Biochemist: The target is an IS110 family transposase from Gluconobacter, possibly just one domain of it, and the binder is a 75-residue minibinder. Everything said here about structure and binding comes from a computational model: it is likely, but no experiment has verified it.

Target sequence: MSAQTVIGIDVSRDWLDGFCLPEKQRFRFQNSPDGHARLLETLQSMPDDLKVGFEATGGQEWELWRVLIRKGINAVQFPPAQIKAFAFSMGKRAKTDQIDAELIARFMVVRPEA

Starting binder, our first baseline: SMEAFKKALEYLAEGFGKYFWKDGLSKAKVLELMKERLRVDGFSKLVEENEELIKKYVDKAFEIGEKYKAAAAAQ

This is the structural model for those sequences.
Amino acid sequence: MSAQTVIGIDVSRDWLDGFCLPEKQRFRFQNSPDGHARLLETLQSMPDDLKVGFEATGGQEWELWRVLIRKGINAVQFPPAQIKAFAFSMGKRAKTDQIDAELIARFMVVRPEA
Amino acid sequence: SMEAFKKALEYLAEGFGKYFWKDGLSKAKVLELMKERLRVDGFSKLVEENEELIKKYVDKAFEIGEKYKAAAAAQ
């Protein structure tokens, strides 16, 4: 039995922090042309049905989305409110309110197709 | 709601215009990408019912992209 590989990416000004499920692998690349190229190299080793997701914040993530779409990678931006609601429903009222790569990836695994 | 759907369309048109103008994507491809994103946002029924509205926002995205292309050419 195989599950779809999903990657949550926490996009910041300087960094792309990724978390992959079901493998539970982590990576960090620069949010720059060189970092995007290295990210794409990492994704080439993954199953063709992989899905990449990140928070839709109306800013720095659009360039990442563009790069992924140009390479034919299935990539989706999610509204932050949906990810935060998921975190709340799972009882993750821990010490941080931050959306991180692991939270995004886990949201992608349990989210029904709409 | 239709209000939320239109807000999502405005967001997508601005983003595609600003960020995708260099890539030479066709309007058909942008339409496909917008529809898929709107489905992810939970608007699957509205996407099915409102394709002509979405196409208008694809047109808007290209109009916005022409502004960014013109600005870059002036540099």

We have to decide which designs to keep. Should the mutant with Leu25Phe, in the loop after helix 1, and Ala71Glu, in helix 4, bind worse than the baseline?

Structural biologist: No, it is predicted to bind much better, so it becomes the new baseline. Leu25 has no steady contact with the target, whereas Phe25 packs against the target's Ile69 and Arg70. Residue 71 stays clear of the target either way. Elsewhere, the binder's Tyr19 gains a backbone hydrogen bond to Arg66, and its Lys22 forms a salt bridge with Glu63 while sitting near the like-charged Arg66. The contacts point to Phe25, probably through its larger hydrophobic surface, but the two mutations haven't been separated.

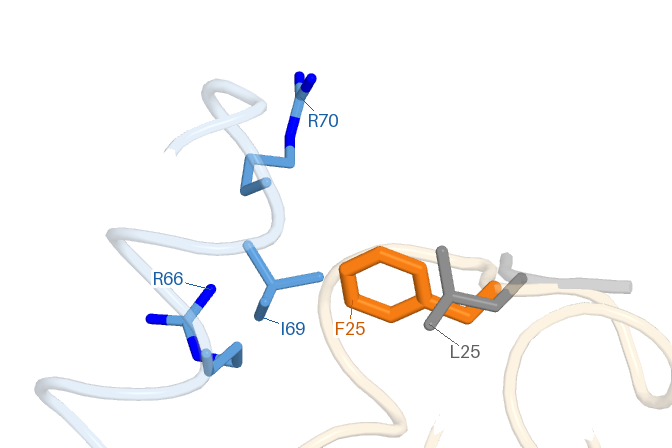
Close-up of Leu25Phe, with the old side chain in gray, the new one in orange and the target's Arg66, Ile69 and Arg70 in blue. Only one of the repeated predictions is pictured each time, with dashes for its possible hydrogen bonds; the text follows the consensus of the predictions, so the two can differ.

Biochemist: What's the effect of Asp23Glu, near the end of helix 1, on predicted binding?

Structural biologist: Negative, and plainly so; the baseline stays. Asp23 packs on the target's Arg66 and Arg70 and forms salt bridges with both. Glu23 keeps the same charge and all of those contacts, so they don't explain the drop. What does change is next door: the binder's Lys22 loses its packing on Arg66 and its salt bridge with Glu63. Whether that causes the loss is unclear.

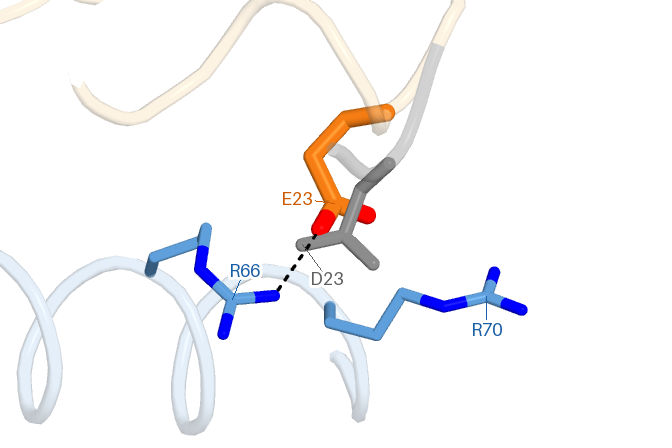
Close-up of Asp23Glu with the target's Arg66 and Arg70.

Biochemist: True or false: the Phe20Met mutant, changed in the middle of the helix 1 face, binds less tightly than the baseline.

Structural biologist: True, by a wide margin in the model, so the baseline is unchanged. Phe20 packs on the target's Trp62, Trp65 and Arg66. Met20 still reaches Trp62 and Arg66 but loses Trp65. Tyr11 picks up a hydrogen bond to the backbone of Gly58, yet Tyr19's backbone bond to Arg66 and Lys22's salt bridge both disappear. Methionine is hydrophobic but not aromatic, which probably makes it a poorer partner for two tryptophans.

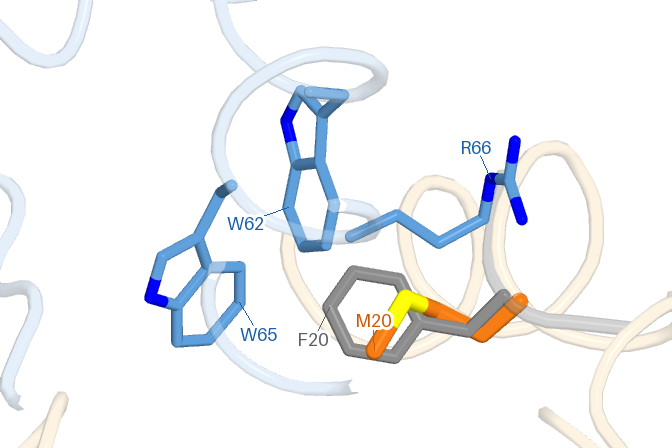
Close-up of Phe20Met with the target's Trp62, Trp65 and Arg66.

Biochemist: What does pairing Phe16Trp with Asp23Tyr, both in helix 1, do to the strength of the complex?

Structural biologist: It weakens it severely, by prediction, and the baseline stands. In the baseline, Phe16 packs on the target's Trp62 and Trp65, while Asp23 holds Arg66 and Arg70 through salt bridges. The model can't place this mutant reliably, so there are no new contacts to compare. Tyrosine has no negative charge to offer the two arginines, which may be part of the problem. How much the tryptophan contributes can't be told from this pair.

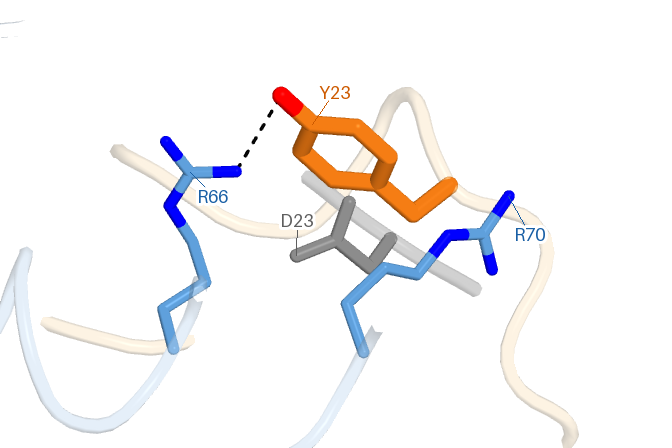
Close-up of Asp23Tyr with the target's Arg66 and Arg70.

Biochemist: Predict the consequence for target engagement of three helix 1 mutations together: Tyr11Asp, Leu12Ile and Phe20Asp.

Structural biologist: Probably much weaker engagement, so we keep the baseline. There, Tyr11 packs on the target's Gly58 and Trp62 and hydrogen-bonds to Trp62, Leu12 also packs on Trp62, and Phe20 covers Trp62, Trp65 and Arg66. With all three changed, the predicted pose is too uncertain to interpret. The likely trouble is that two aromatic side chains give way to charged ones on a largely aromatic surface. The part played by Leu12Ile remains unknown.

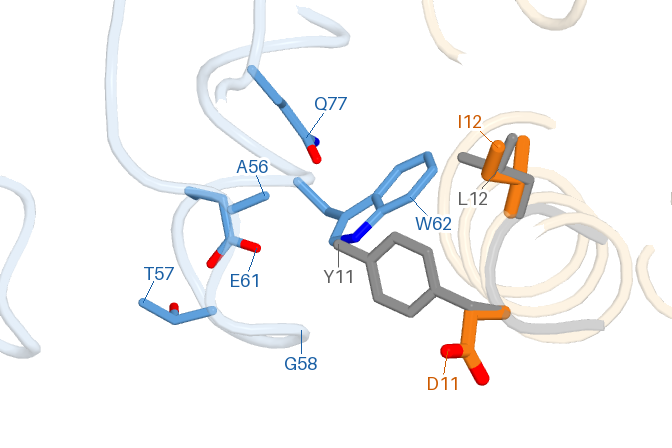
Close-up of Tyr11Asp and Leu12Ile, laid onto the baseline's pose, with the target's Ala56, Thr57, Gly58, Glu61, Trp62 and Gln77.

Biochemist: Next is Lys22Tyr, also in helix 1. Should that mutant bind worse than the baseline?

Structural biologist: No, about the same, according to the model, so it isn't carried forward. Lys22 packs on the target's Arg66, pairs with Glu63 and sits close to Arg66's matching positive charge. Tyr22 keeps only the packing. Losing an attraction and a repulsion together may roughly cancel out. Farther along, the binder's Arg37 gains a salt bridge with Glu61, while Val40 loses a backbone hydrogen bond to Gln82.

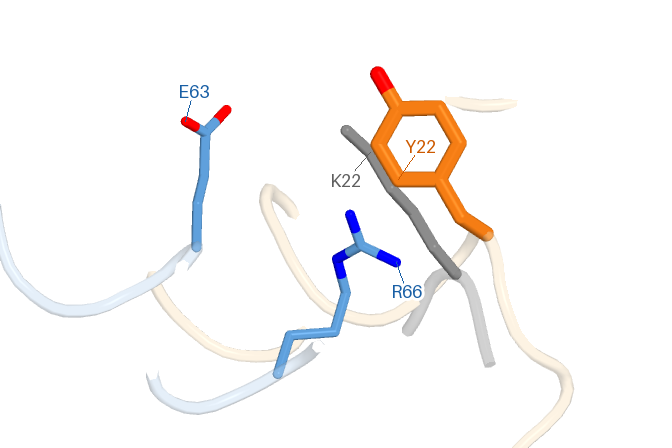
Close-up of Lys22Tyr with the target's Glu63 and Arg66.

Biochemist: What's the effect of Tyr11Leu together with Phe20Tyr on predicted binding?

Structural biologist: Negative, and strongly; the baseline stays. Leu11 has no steady contact, so the binder gives up Tyr11's packing on the target's Gly58 and Trp62 and its hydrogen bond to Trp62. Tyr20 still packs on Trp62 and Arg66 and adds a hydrogen bond to Arg66's backbone, but it loses Trp65. Leucine can't hydrogen-bond through its side chain, a plausible part of the cost, though the pair doesn't show which mutation hurts more.

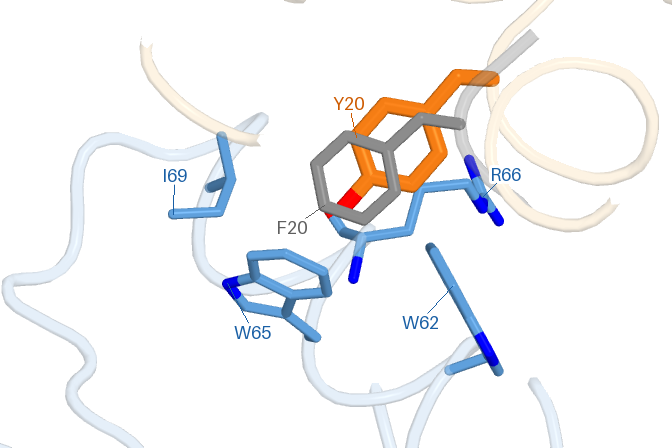
Close-up of Phe20Tyr with the target's Trp62, Trp65, Arg66 and Ile69.

Biochemist: True or false: changing that same helix 1 position alone, with Phe20Ile, gives a mutant that binds less tightly than the baseline.

Structural biologist: True, and the predicted loss is large, so the baseline remains. Ile20 packs only on the target's Trp65, where Phe20 also covers Trp62 and Arg66. New contacts from the binder's Tyr11 to Gly58's backbone and from Leu33 to Trp65 don't make up for it. Isoleucine is smaller and not aromatic, so it probably covers too little of this surface.

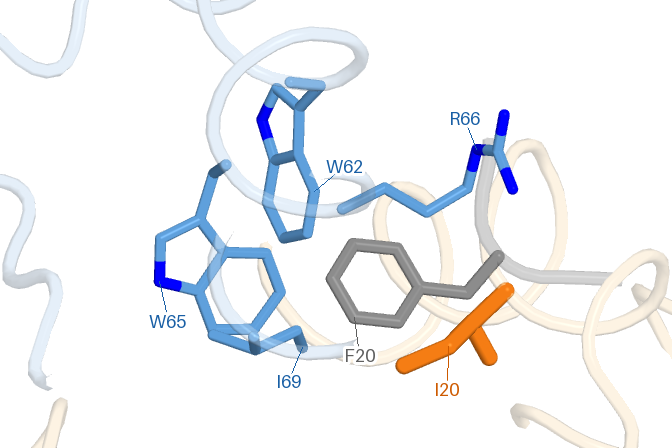
Close-up of Phe20Ile with the target's Trp62, Trp65, Arg66 and Ile69.

Biochemist: Moving to helix 2, what does Val40Leu do to the strength of the complex?

Structural biologist: Nothing notable is expected, and the baseline is kept. Val40 packs on the target's Val76 and Phe78, with backbone hydrogen bonds to Gln82 and Arg111. Leu40 keeps Phe78 and Gln82 but gives up Val76 and Arg111. Meanwhile, Tyr11 gains a hydrogen bond to Gly58's backbone and Leu33 packs on Trp65. Both residues are aliphatic and hydrophobic, which may be all this position needs.

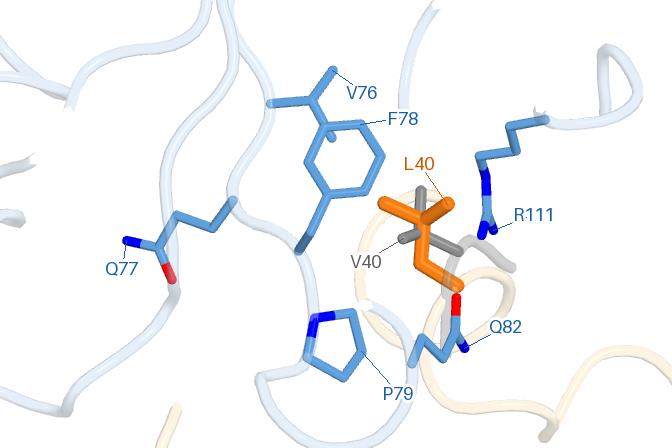
Close-up of Val40Leu with the target's Val76, Gln77, Phe78, Pro79, Gln82 and Arg111.

Biochemist: Back in helix 1, predict the consequence of Tyr11Glu plus Phe16Gln for target engagement.

Structural biologist: Probably far weaker engagement; the baseline is unchanged. The baseline's Tyr11 packs on the target's Gly58 and Trp62 and hydrogen-bonds to Trp62, while Phe16 packs on Trp62 and Trp65. The model finds no dependable pose for the mutant. Replacing two aromatic rings with a charged and a polar side chain probably removes much of the grip on the tryptophans, but the two effects can't be divided.

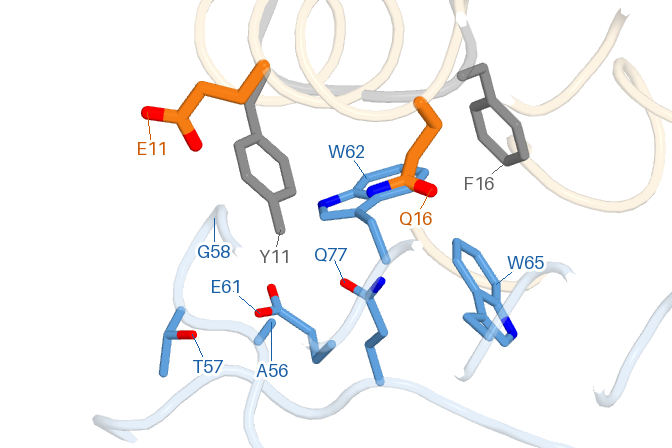
Close-up of Tyr11Glu and Phe16Gln, laid onto the baseline's pose, with the target's Ala56, Thr57, Gly58, Glu61, Trp62, Trp65 and Gln77.

Biochemist: Should the Tyr19Leu mutant, again in helix 1, bind worse than the baseline?

Structural biologist: No, the prediction is about the same, and the baseline stays. Leu19 still packs on the target's Trp62, as Tyr19 does, though the backbone hydrogen bond from this position to Arg66 is lost. Phe20 also loses Trp65, and Lys22 its salt bridge, while Tyr11, Leu33 and Arg37 each gain a contact. Keeping a hydrophobic side chain against Trp62 may be enough here.

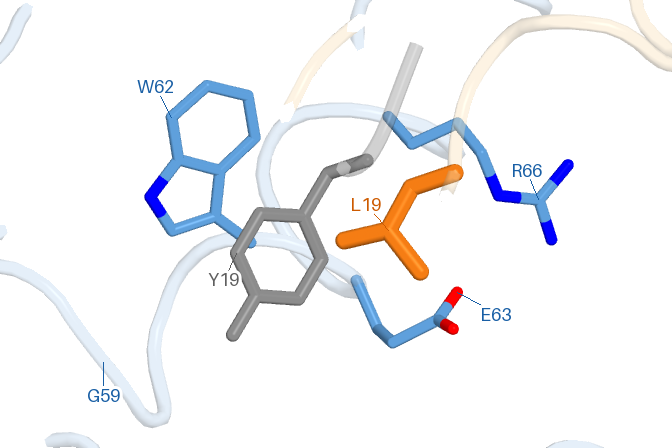
Close-up of Tyr19Leu with the target's Gly59, Trp62, Glu63 and Arg66.

Biochemist: What's the effect of Phe25Val, in the loop, on predicted binding?

Structural biologist: Negative, by a plain margin, so Phe25 stays in the baseline. Phe25 packs on the target's Ile69 and Arg70; Val25 has no steady contact with either. The binder's Phe20 does reach Ile69 now, but Tyr19's backbone bond to Arg66 and Lys22's salt bridge are lost. Valine is probably too small to fill the space. This single mutation supports the idea that Phe25 helped in the first mutant, though it says nothing about Ala71Glu.

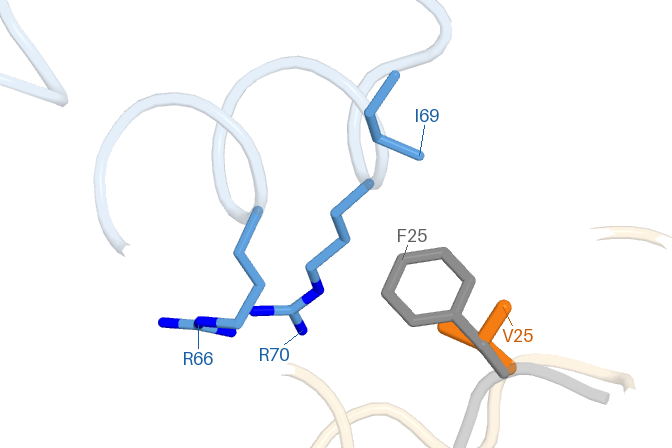
Close-up of Phe25Val with the target's Arg66, Ile69 and Arg70.

Biochemist: True or false: the mutant with Asp41Tyr in helix 2 and Ala61Val in helix 4 binds less tightly than the baseline.

Structural biologist: True, with a large predicted loss; the baseline stands. Asp41 only grazes the target's Pro79 and Gln82, and Tyr41 only grazes Ala56. Residue 61 has no steady contact before or after. Tyr11 loses its packing on Gly58, and Lys22 its salt bridge, but these shifts don't readily explain so big a drop. Nor can we say which mutation is responsible.

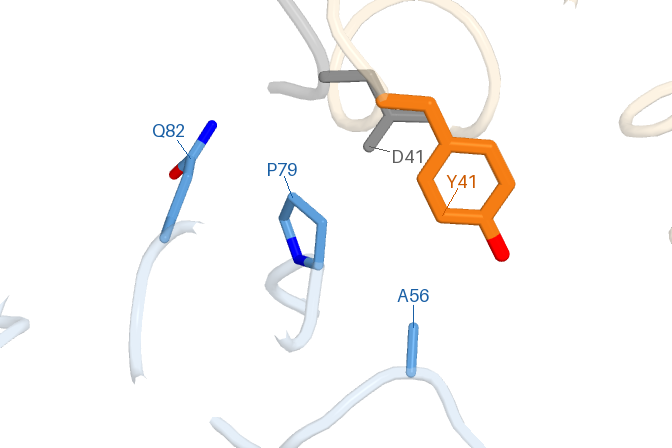
Close-up of Asp41Tyr with the target's Ala56, Pro79 and Gln82.

Biochemist: What does Tyr19Glu in helix 1, combined with Glu36Ala in helix 2, do to the strength of the complex?

Structural biologist: It weakens it, plainly, in the model, and the baseline is retained. Glu19 still packs on the target's Trp62 but now lies near Glu63, which has the same negative charge, and the backbone bond to Arg66 is gone. Glu36 only grazes Ala114, and Ala36 has no steady contact. Repulsion between Glu19 and Glu63 is a reasonable suspect, but the mutations were tried together.

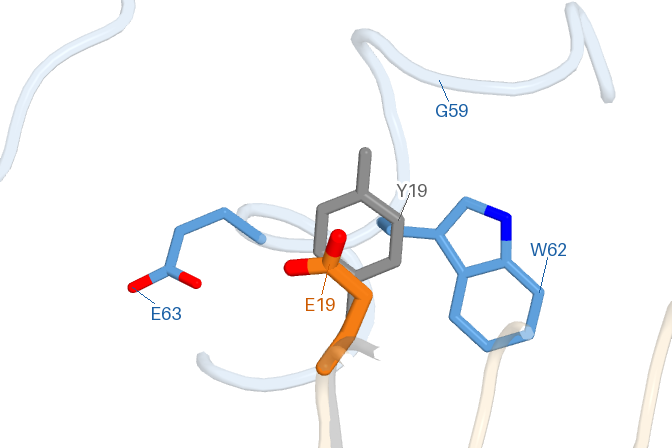
Close-up of Tyr19Glu with the target's Gly59, Trp62 and Glu63.

Biochemist: Predict the consequence of Lys22Pro, in helix 1, for target engagement.

Structural biologist: Probably stronger engagement, by a plain margin, so this mutant becomes the baseline. Pro22 keeps Lys22's packing on the target's Arg66 but drops both the salt bridge with Glu63 and the nearby like charge. Tyr22 had the same trade at this position and only broke even, so the contacts don't explain proline's advantage.

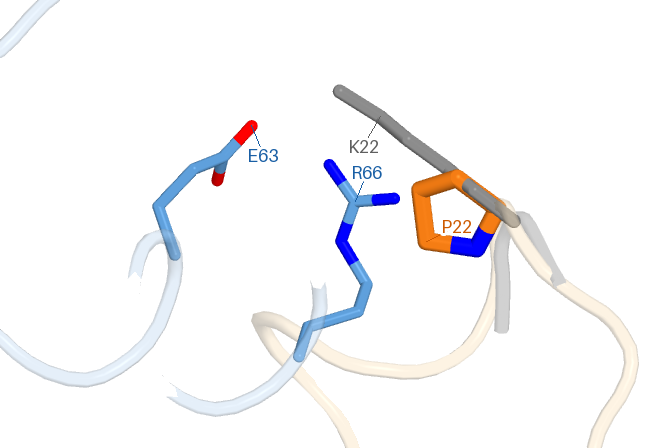
Close-up of Lys22Pro with the target's Glu63 and Arg66.

Biochemist: Should Gly15Ile, in helix 1, make the binder worse than this new baseline?

Structural biologist: Yes, much worse, by prediction, so the Pro22 design remains the baseline. Gly15 just brushes the target's Trp62, while Ile15 packs on it. That gain comes with losses: Phe16 and Phe20 no longer pack on Trp62, and Tyr11 leaves Gly58. The added bulk probably crowds out the aromatic side chains around it.

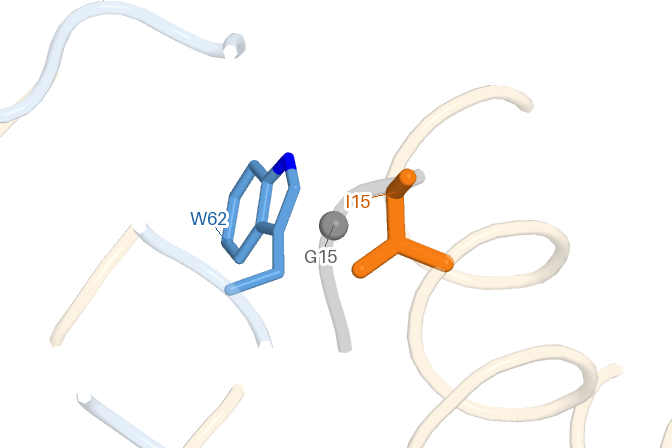
Close-up of Gly15Ile with the target's Trp62.

Biochemist: What's the effect of Glu36Tyr in helix 2, with Leu53Lys and Lys60Leu in helix 4, on predicted binding?

Structural biologist: Positive, by a plain margin, and all three mutations are carried forward. Glu36 has no steady contact in the baseline. Tyr36 packs on the target's Trp65 and hydrogen-bonds to Gln77's backbone. Residues 53 and 60 don't touch the target before or after. Tyr11 now hydrogen-bonds to Thr57's backbone, and Leu33 packs on Trp65, while Val40 loses its backbone bond to Gln82. An aromatic, hydrogen-bonding side chain at 36 is the likeliest source of the gain, but no mutant isolates it.

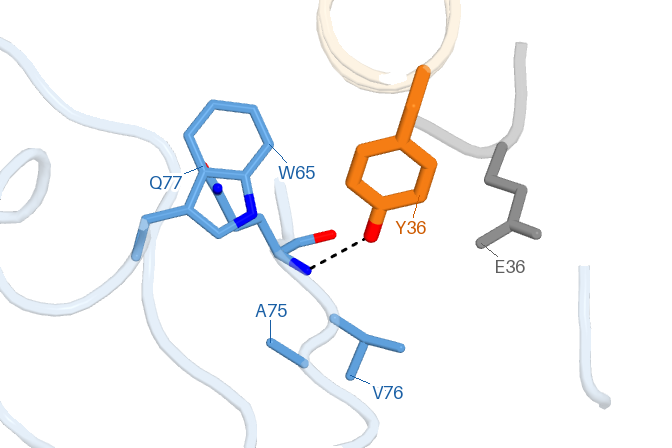
Close-up of Glu36Tyr with the target's Trp65, Ala75, Val76 and Gln77.

Biochemist: Which design is the overall best, and how does it compare with the start?

Structural biologist: It is this latest one, predicted to bind far better than the starting design. It carries Lys22Pro, Leu25Phe, Glu36Tyr, Leu53Lys, Lys60Leu and Ala71Glu.

Final binder: SMEAFKKALEYLAEGFGKYFWPDGFSKAKVLELMKYRLRVDGFSKLVEENEEKIKKYVDLAFEIGEKYKAEAAAQ

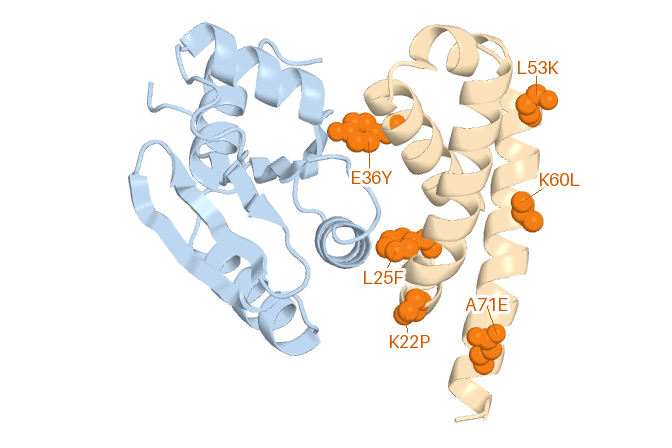
The whole final complex, with the target in pale blue, the binder in pale orange and the side chains that differ from the start as orange spheres.

Biochemist: So what does this target want from a binder?

Structural biologist: The predictions favor an aromatic and hydrophobic helix 1 face against the target's Trp62 and Trp65. Phe20 is the clearest case: methionine and isoleucine each cost a lot on their own. Tyr11, Leu12 and Phe16 look worth keeping too, although their replacements were only tried in combinations. Position 15 should stay small, since isoleucine there disturbs its neighbors. Position 19 accepts tyrosine or leucine; glutamate looks risky near Glu63, with the doubt that it came paired.

Next to that face, the target's Arg66 and Arg70 favor a negative charge at 23, specifically aspartate, because even glutamate does worse. Position 25 wants a large hydrophobic side chain such as phenylalanine, not valine. At 22, proline is favored, and the salt bridge lysine makes with Glu63 seems dispensable.

On helix 2, tyrosine at 36 looks favorable against Trp65 and Gln77, pending a test on its own. Position 40 takes valine or leucine equally well. Leu33 and Arg37 also contact the target in the final model, Arg37 through a salt bridge with Glu61, but neither was varied. The main things to avoid are charged or polar replacements on the aromatic face, and added bulk at 15.